# A nanobody against a beta-lactamase hydrolase-like protein domain

The target was the phosphatase-like domain-containing beta-lactamase hydrolase-like protein from Methylobacillus.

Target sequence: MTLTTNTFSDKFSSCPQLTVEQVADAAAAGFKTIINNRPDGEGGAEQPRSEDIRQAAEAHGLRYVHIPVVPGQMTPAQVEELAALLPSLPTPILGFCKLGTRAVNIYQQALARSPQS

Starting nanobody, numbered sequentially along the chain: QVQLVESGGGSVQAGGSLRLSCAASGTTLRILGGGWFRQAPGKEREGVAALHSFFGRTYYADSVKGRFTVSLDNAKNTVYLQMNSLKPEDTALYYCAANFLVDDDPNWVKNLAYWGQGTQVTVSA

Modelled complex:
């Protein structure tokens, strides 16, 4: 399974919705943390559930964070939640939502507010 | 506070080249969309070139296509405008504009929210 990512920095990349199978590809590519920014159910029955992605991530030794962001409705609380976690999350991080755009936006805002950059 | 600082303007003869730079300061946020606008005396401000970093989309005004290139250096958080084959009609005050969000609106160039003070480009015959 080929994983195509959009590189933001040496510490963070984004991608479209991961499949459960692509979690292995993320681990093989060297990612240490997966962040899911997509609400469950957004893409209907074909969208993998967060719990299934989490189980796969943990089976490969990856950290997993789920902070669902509704499109166009990112909140300060969601940004602060991620900002508080960032110092503890191993890098590089792979963030995803439907297209990866929300993942980049919340990461950038959280990074600006994190105690460590 | 966020500031966009333009540099690289100046005077050049027709056919010459200039490279404008626009650096973001006062922020740790990276530019995710950026572009250049210009205003000649007595004219309305117009979009010149813009780059959407996430989607890799570019915009160029018809009058500059093939001559101008917009680019982004992520490490320096700086947007550039390479201007080649300059003409007297390119004479204007050039403004940098940018966003620090991925904007997926089709009108993303018009939505650039942060603006520089401008740098003068003068092209003599």
């Amino acid at each position: 399974m080929t994983l195509t990512t959009n590189t933001f920095s040496d510490k963070f990349s984004s991608c479209p919705q991961l499949t459960v199978e692509q979690v292995a590809d993320a681990a093989a590519a060297g990612f240490k943390t997966i962040i899911n920014n997509r609400p469950d159910g957004e893409g209907g029955a074909e969208q993998p559930r967060s719990e299934d992605i989490r189980q796969a991530a943990e089976a490969h030794g990856l950290r997993y964070v789920h902070i669902p962001v509704v499109p166009g409705q990112m909140t300060p609380a969601q940004v602060e939640e991620l900002a508080a976690l960032l110092p503890s999350l191993p890098t590089p991080i792979l963030g995803f939502c439907k297209l990866g755009t929300r993942a980049v936006n919340i990461y950038q805002q959280a990074l600006a507010r994190s105690p460590q950059s | 506070q966020v500031q966009l600082v333009e540099s690289g303007g100046g005077s050049v003869q027709a056919g010459g080249s200039l490279r404008l730079s626009c650096a973001a300061s006062g922020t740790t946020l990276r530019i995710l969309g950026g572009g250049w606008f210009r205003q000649a005396p007595g004219k309305e401000r117009e979009g010149v070139a813009a780059l959407h970093s996430f989607f890799g989309r570019t915009y160029y005004a018809d009058s500059v296509k093939g001559r101008f290139t917009v680019s982004l250096d992520n490490a320096k958080n700086t947007v550039y405008l390479q201007m080649n084959s300059l003409k007297p009609e390119d004479t204007a005050l050039y403004y940098c504009a940018a966003n620090f969000l991925v904007d997926d609106d089709p009108n993303w160039v018009k939505n650039l929210a942060y603006w520089g003070q401008g740098t003068q480009v003068t092209v003599s015959a």

Every structure described here, and every rise, fall or tie, is a computed estimate rather than a measurement.

## The loops around target Phe8 and Gln108

The first trial, L29R/F100L/L101F, scored below the starting design, which remained the reference. Binder Arg29 lay against target Gln108 as the leucine had, and Leu100 kept the hydrogen bond from its backbone to the same residue. The visible loss was at binder position 101, where leucine had rested against target Asn105 and phenylalanine only grazed it. A large, rigid ring may have fitted poorly there, although any of the three changes could have contributed.

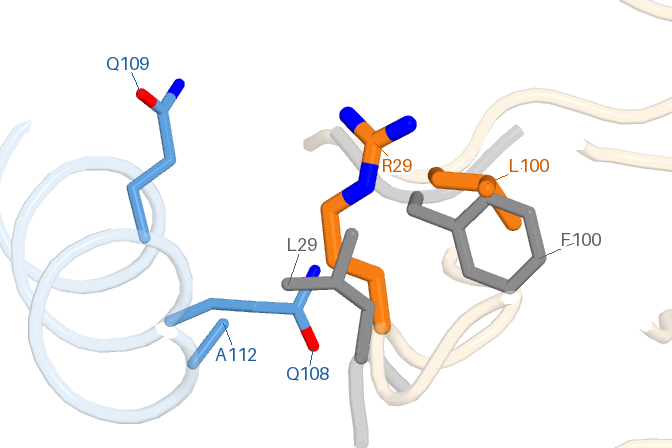
L29R and F100L near target Gln108, Gln109 and Ala112, with old side chains in gray, new ones in orange and target residues in blue. These views use one predicted model apiece and draw its polar contacts as dashes; only those that persist from model to model count as bonds in the text.

R30L/F54W scored far below the reference, and the nanobody could no longer be placed reliably on the target. Binder Arg30 had leaned on target Phe8 and hydrogen-bonded to its backbone, a bond that a leucine side chain cannot make. Binder Phe54 had sat among target Asn6, Gly100, Thr101 and Val104, where tryptophan may have been too bulky.

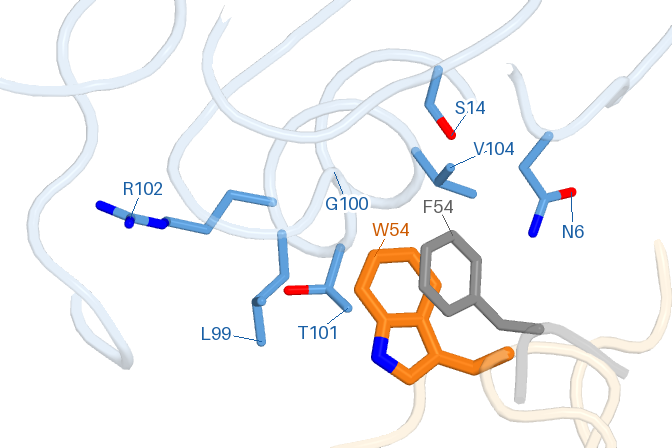
F54W overlaid on the reference pose, near target Asn6, Gly100, Thr101 and Val104.

With R30Y/L32P/F100Y, the design again scored far below the reference. No dependable binding mode emerged, so only the old contacts offered clues. Binder Arg30 was replaced once more, and Leu32, which had brushed target Phe8, Val104, Asn105 and Gln108, became a proline that could have distorted CDR1. Tyrosine at binder position 100 added a hydroxyl to a residue that had bonded to Gln108 through its backbone.

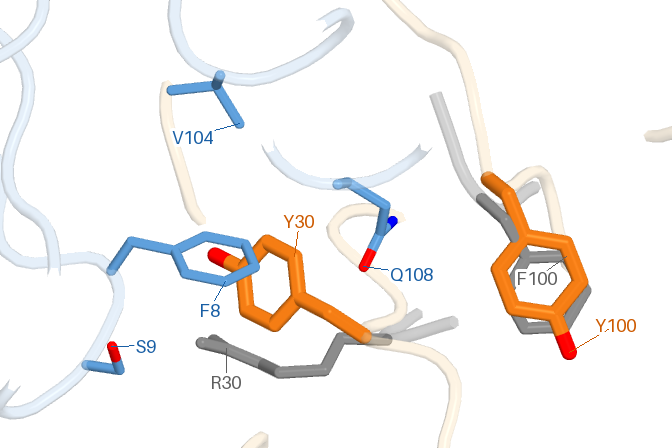
R30Y and F100Y overlaid on the reference pose, beside target Phe8, Ser9, Val104 and Gln108.

L29T/R30I/V102I also landed far below the reference, with its position on the target uncertain. Binder Val102 had nestled against target Thr101 and Val104 while its backbone bonded to Asn105, and isoleucine may have crowded that spot. The two CDR1 changes were equally plausible causes, since they put shorter, beta-branched side chains at positions that had met target Gln108 and Phe8.

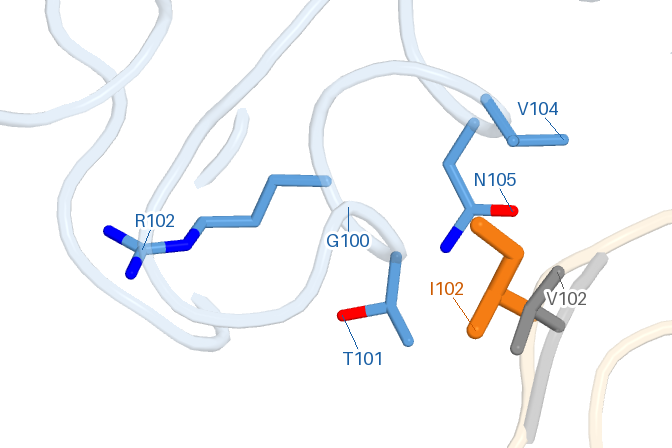
V102I overlaid on the reference pose, next to target Thr101, Val104 and Asn105.

## Along the target helix, from Thr101 to Ala112

T28K/F54V scored above the starting design and became the reference. Binder Thr28 had hardly reached target Ala112, whereas the longer lysine lay against it. Binder Val54 gave up the phenylalanine's contacts with target Asn6 and Gly100, including the backbone hydrogen bond to Asn6, but stayed on Thr101 and Val104.

The neighbors shifted too. Binder Leu32 settled onto target Val104, Phe55 onto Leu99 and Leu101 onto Gln109, while binder Val102 lost touch with Val104. A smaller residue at 54 may have let the loops seat better, though its effect could not be separated from that of Lys28.

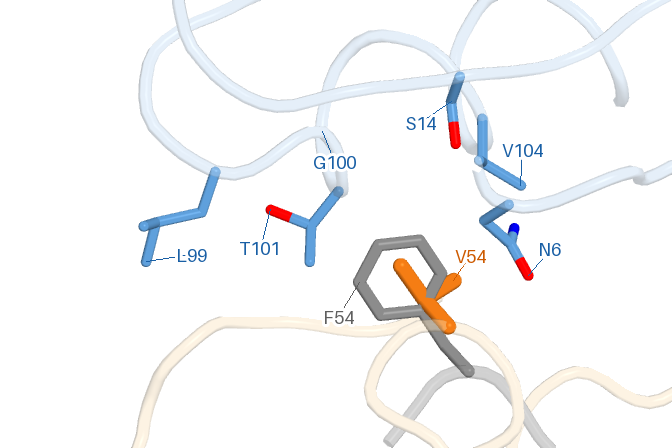
F54V among target Asn6, Leu99, Gly100, Thr101 and Val104.

L29T/R30L/L101Q scored below this new reference. Binder Thr29 still met target Gln108, and Gln101 still met Asn105 and Gln109. Binder Leu30 kept the contact with target Phe8 and its own backbone bond to Gln108, but lost arginine's hydrogen bond to the Phe8 backbone, a plausible cost.

Elsewhere, binder Lys28 traded target Ala112 for a bond to the Ser114 backbone, Val54 traded Val104 for a backbone bond to Asn6, and Leu32 reached Gln108. Because a pose survived here, R30L did not invariably dislodge the nanobody.

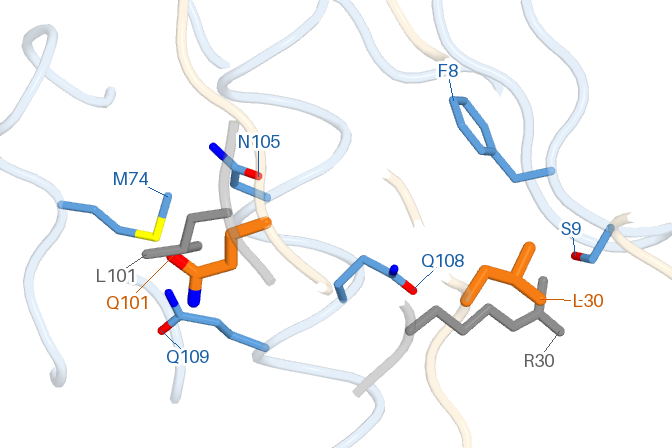
R30L and L101Q with target Phe8, Asn105, Gln108 and Gln109.

The next trial, G33A/N99S/L101K, came in above the reference and replaced it. The contacts did not explain why. Binder positions 33 and 99 had no lasting hold on the target before or after, and Lys101 kept the contact with target Asn105 while dropping the one with Gln109. Alanine restricts a backbone more than glycine does, so a steadier loop was one possibility.

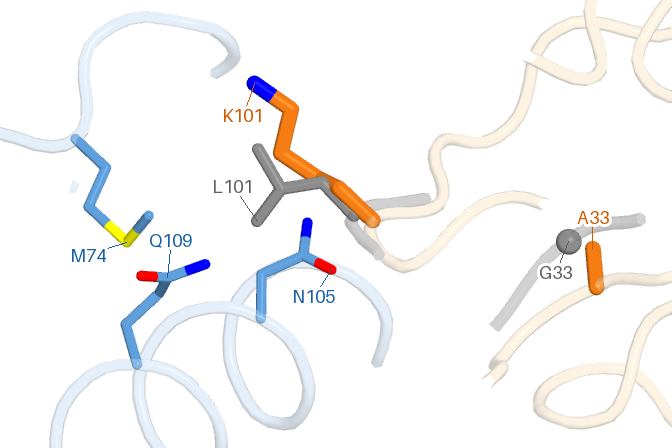
L101K and G33A, shown with target Met74, Asn105 and Gln109.

L29R/R30N fell far below the reference, and no trustworthy complex was predicted. Binder Leu29 had lain against target Gln108, with Arg30 spanning Phe8 and Gln108. Arginine at 29 had been compatible with a pose in the first trial, which cast more suspicion on Asn30. Asparagine can form hydrogen bonds, but it lacks the long side chain that had rested on the Phe8 ring.

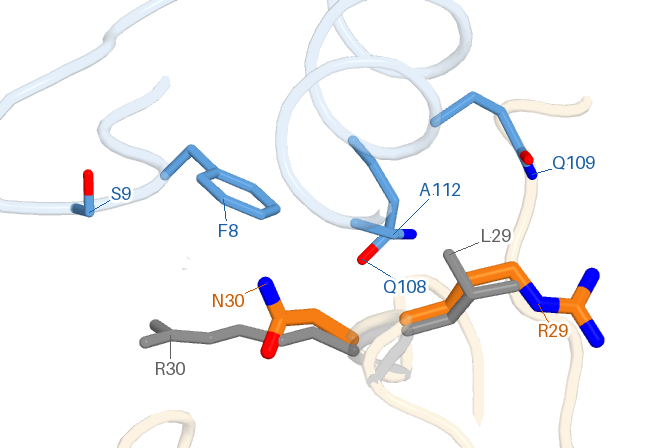
R30N and L29R overlaid on the reference pose, near target Phe8, Gln108 and Ala112.

## CDR3 and target Asn105

K101H/N107P scored above the reference and was carried forward. Binder Lys101 had simply rested against target Asn105, while histidine both touched it and formed a hydrogen bond. A compact ring whose nitrogens can donate or accept such bonds is a natural partner for an asparagine amide. Binder position 107 stayed clear of the target, but proline may have helped by stiffening CDR3, so the gain belonged to the pair.

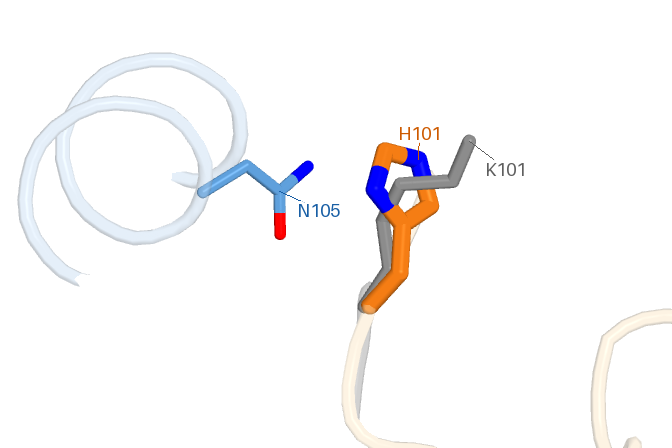
K101H beside target Asn105.

D105L/A113D scored about level with the reference and was not kept. Neither binder position engaged the target consistently, with either the old or the new side chains. Moving a negative charge from one to the other made little net difference.

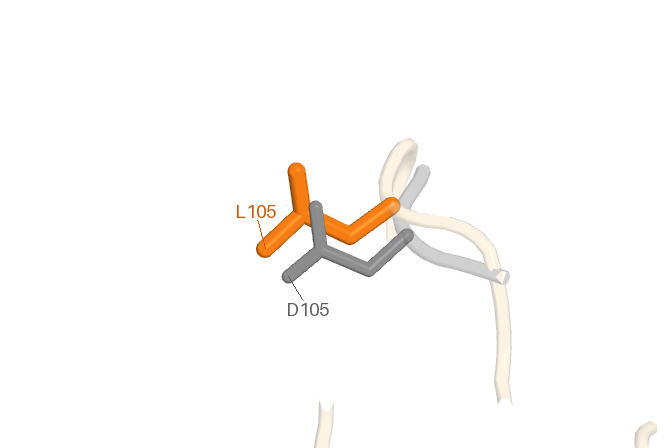
D105L, with no target residue close enough to be drawn.

For H101K/D104T, the score dropped far below the reference. Lysine at binder position 101 stayed against target Asn105 but lost the hydrogen bond. Binder Asp104 had touched target Leu99 and bonded to Thr101, and threonine preserved only the Leu99 contact. The loops thus stayed in place while shedding polar links, which probably accounted for the drop.

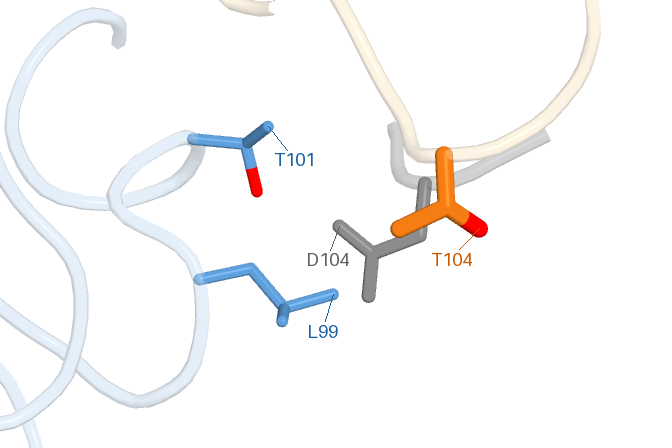
D104T next to target Leu99 and Thr101.

V109I/K110G roughly tied with the reference, which was retained. Both binder positions lay outside the interface before and after. Even removing the lysine's charge and adding a flexible glycine had little apparent effect in this pairing.

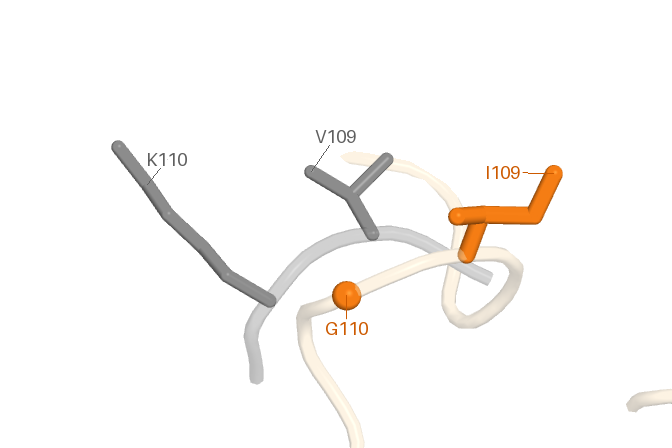
V109I and K110G, with no target residue near enough to appear.

## The patch around target Leu99, Thr101 and Val104

V102M/D104K scored far below the reference and left the docking unresolved. Binder Val102 had touched target Thr101 and bonded through its backbone to Asn105, an arrangement that the longer methionine may have disturbed. At binder position 104, lysine replaced a short, negative hydrogen-bond acceptor with a long, positive donor, probably a poor substitute for the aspartate's link to Thr101.

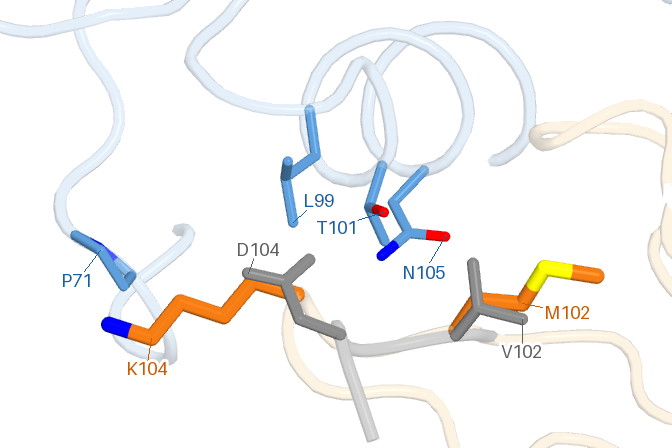
V102M and D104K overlaid on the reference pose, near target Leu99, Thr101 and Asn105.

The variant L32M/H52E scored far below the reference as well. Binder Leu32 had bridged target Phe8 and Val104, but methionine held only Val104. Binder His52 had skimmed target Thr101, and glutamate made no lasting contact. Binder Val54 also slipped off Val104 and Val102 off Thr101, while Lys28 gained target Ser117 and Leu29 gained Gln109. This suggested that added contacts at the edge could not make up for looser packing in the middle.

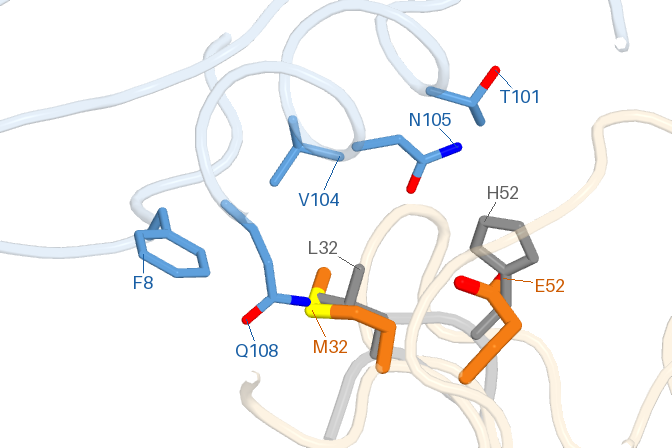
L32M and H52E with target Phe8, Thr101 and Val104.

F55Y/F100L ended up far below the reference, a result the contacts left unexplained. Binder Tyr55 touched target Leu99 and Thr101 just as phenylalanine had, and Leu100 kept the backbone bond to Gln108. The new hydroxyl may have been awkward beside the nonpolar Leu99, or the ring of binder Phe100 may have supported the loop's shape.

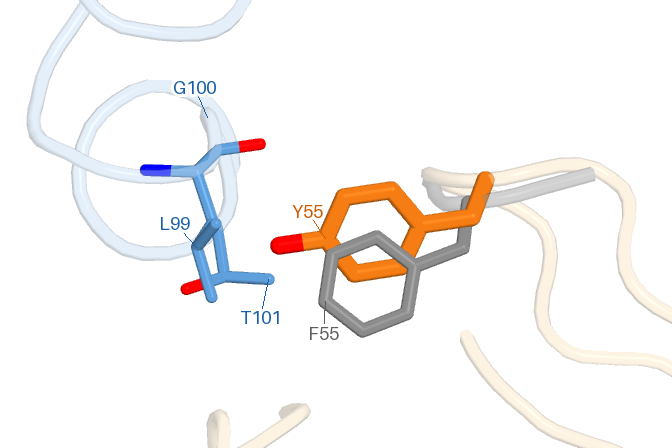
F55Y against target Leu99, Gly100 and Thr101.

R30K/D104E scored below the reference, although both changes preserved charge. Binder Lys30 kept its contacts with target Phe8 and Gln108 but lost the hydrogen bond to the Phe8 backbone. Binder Glu104 stayed on target Leu99 and formed a salt bridge with Arg102, giving up the bond to Thr101. The exact reach and shape of these side chains seemed to matter beyond their charge.

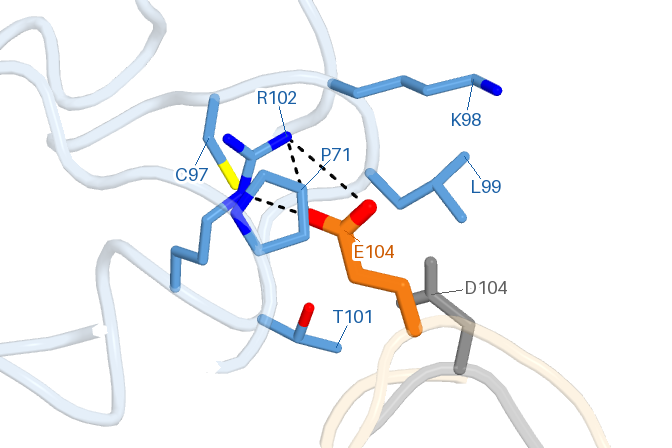
D104E near target Leu99, Thr101 and Arg102.

## CDR2 and its surroundings

S53Y/F55Y also came out below the reference. Binder Ser53 had only brushed target Asn6, whereas tyrosine spread across Asn6, Thr7, Phe8 and Val104 and hydrogen-bonded to Ser14 and the Asn6 backbone. Meanwhile, binder Tyr55 kept target Leu99 but lost Thr101, and Val54 lost Val104. The large residue at 53 may have displaced its neighbors, or its gains may have been outweighed by F55Y, which had also been part of an earlier drop.

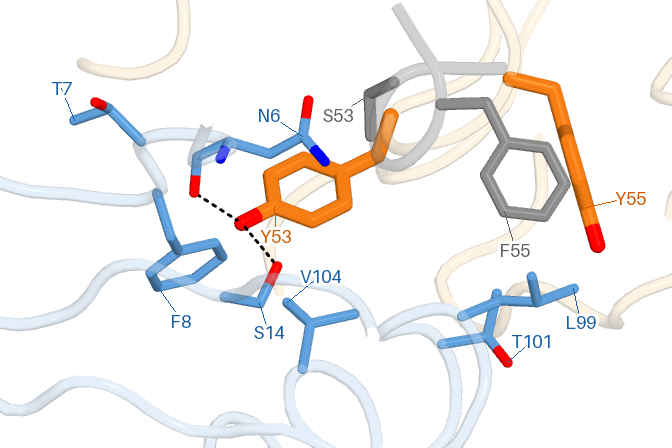
S53Y and F55Y with target Asn6, Thr7, Phe8, Ser14, Leu99, Thr101 and Val104.

H52I/H101K/D105L scored far below the reference. Binder Ile52 lost the histidine's faint contact with target Thr101, and Leu105 stayed away from the target, as the aspartate had. Binder Lys101 lost the hydrogen bond to target Asn105 and now scarcely reached it. D105L had appeared in a neutral pair, so the two histidine replacements were the likelier causes.

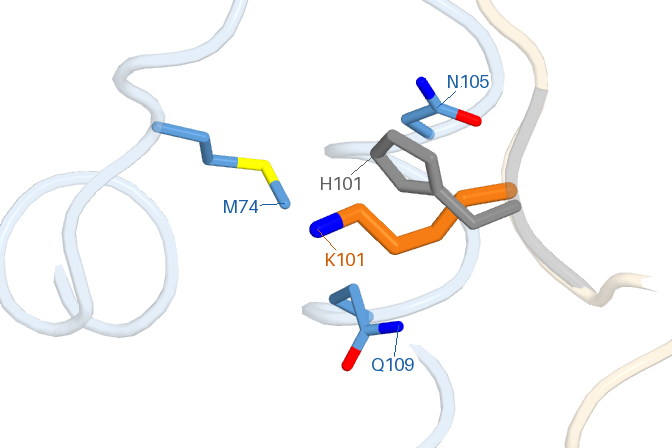
H101K near target Met74, Asn105 and Gln109.

## What the predictions favor for this target

The best design was the reference established by K101H/N107P. Relative to the start it carried T28K/G33A/F54V/N99S/L101H/N107P, and it scored far above that design, with a confidently predicted interface.

Its sequence: QVQLVESGGGSVQAGGSLRLSCAASGTKLRILAGGWFRQAPGKEREGVAALHSVFGRTYYADSVKGRFTVSLDNAKNTVYLQMNSLKPEDTALYYCAASFHVDDDPPWVKNLAYWGQGTQVTVSA

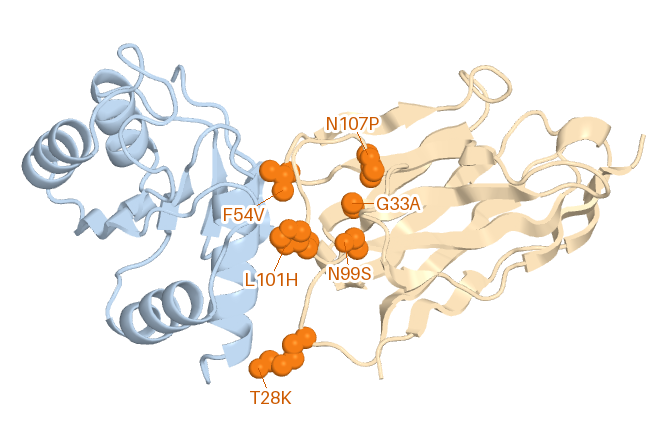
The whole final complex, with the target in pale blue, the binder in pale orange and side chains that differ from the start as orange spheres.

The predictions favored snug, mostly nonpolar packing on target Phe8, Leu99, Thr101 and Val104. On the binder, that meant leucine at 32, a small valine at 54, phenylalanine at 55 and valine at 102, with Leu29 resting against target Gln108.

Around that patch, they favored precisely placed polar groups: the binder's long Arg30 for the target Phe8 backbone, the ring of His101 for Asn105 and the short, acidic Asp104 for Thr101. The backbones of binder Arg30 and Phe100 also bonded to target Gln108, and that of Val102 to Asn105. Binder Lys28, Ala33, Ser99 and Pro107 arrived in improving combinations, though none was tested alone.

Because changes always came in groups, the warnings are also inferences. The predictions argued against replacing binder Arg30 or Asp104, even with the same charge, and against returning His101 to lysine. They also disfavored variants that replaced His52, Leu32 or Phe100, enlarged Val102, or put tryptophan at 54 or tyrosine at 55. New contacts were not enough when packing on target Thr101 and Val104 or the existing hydrogen bonds were lost.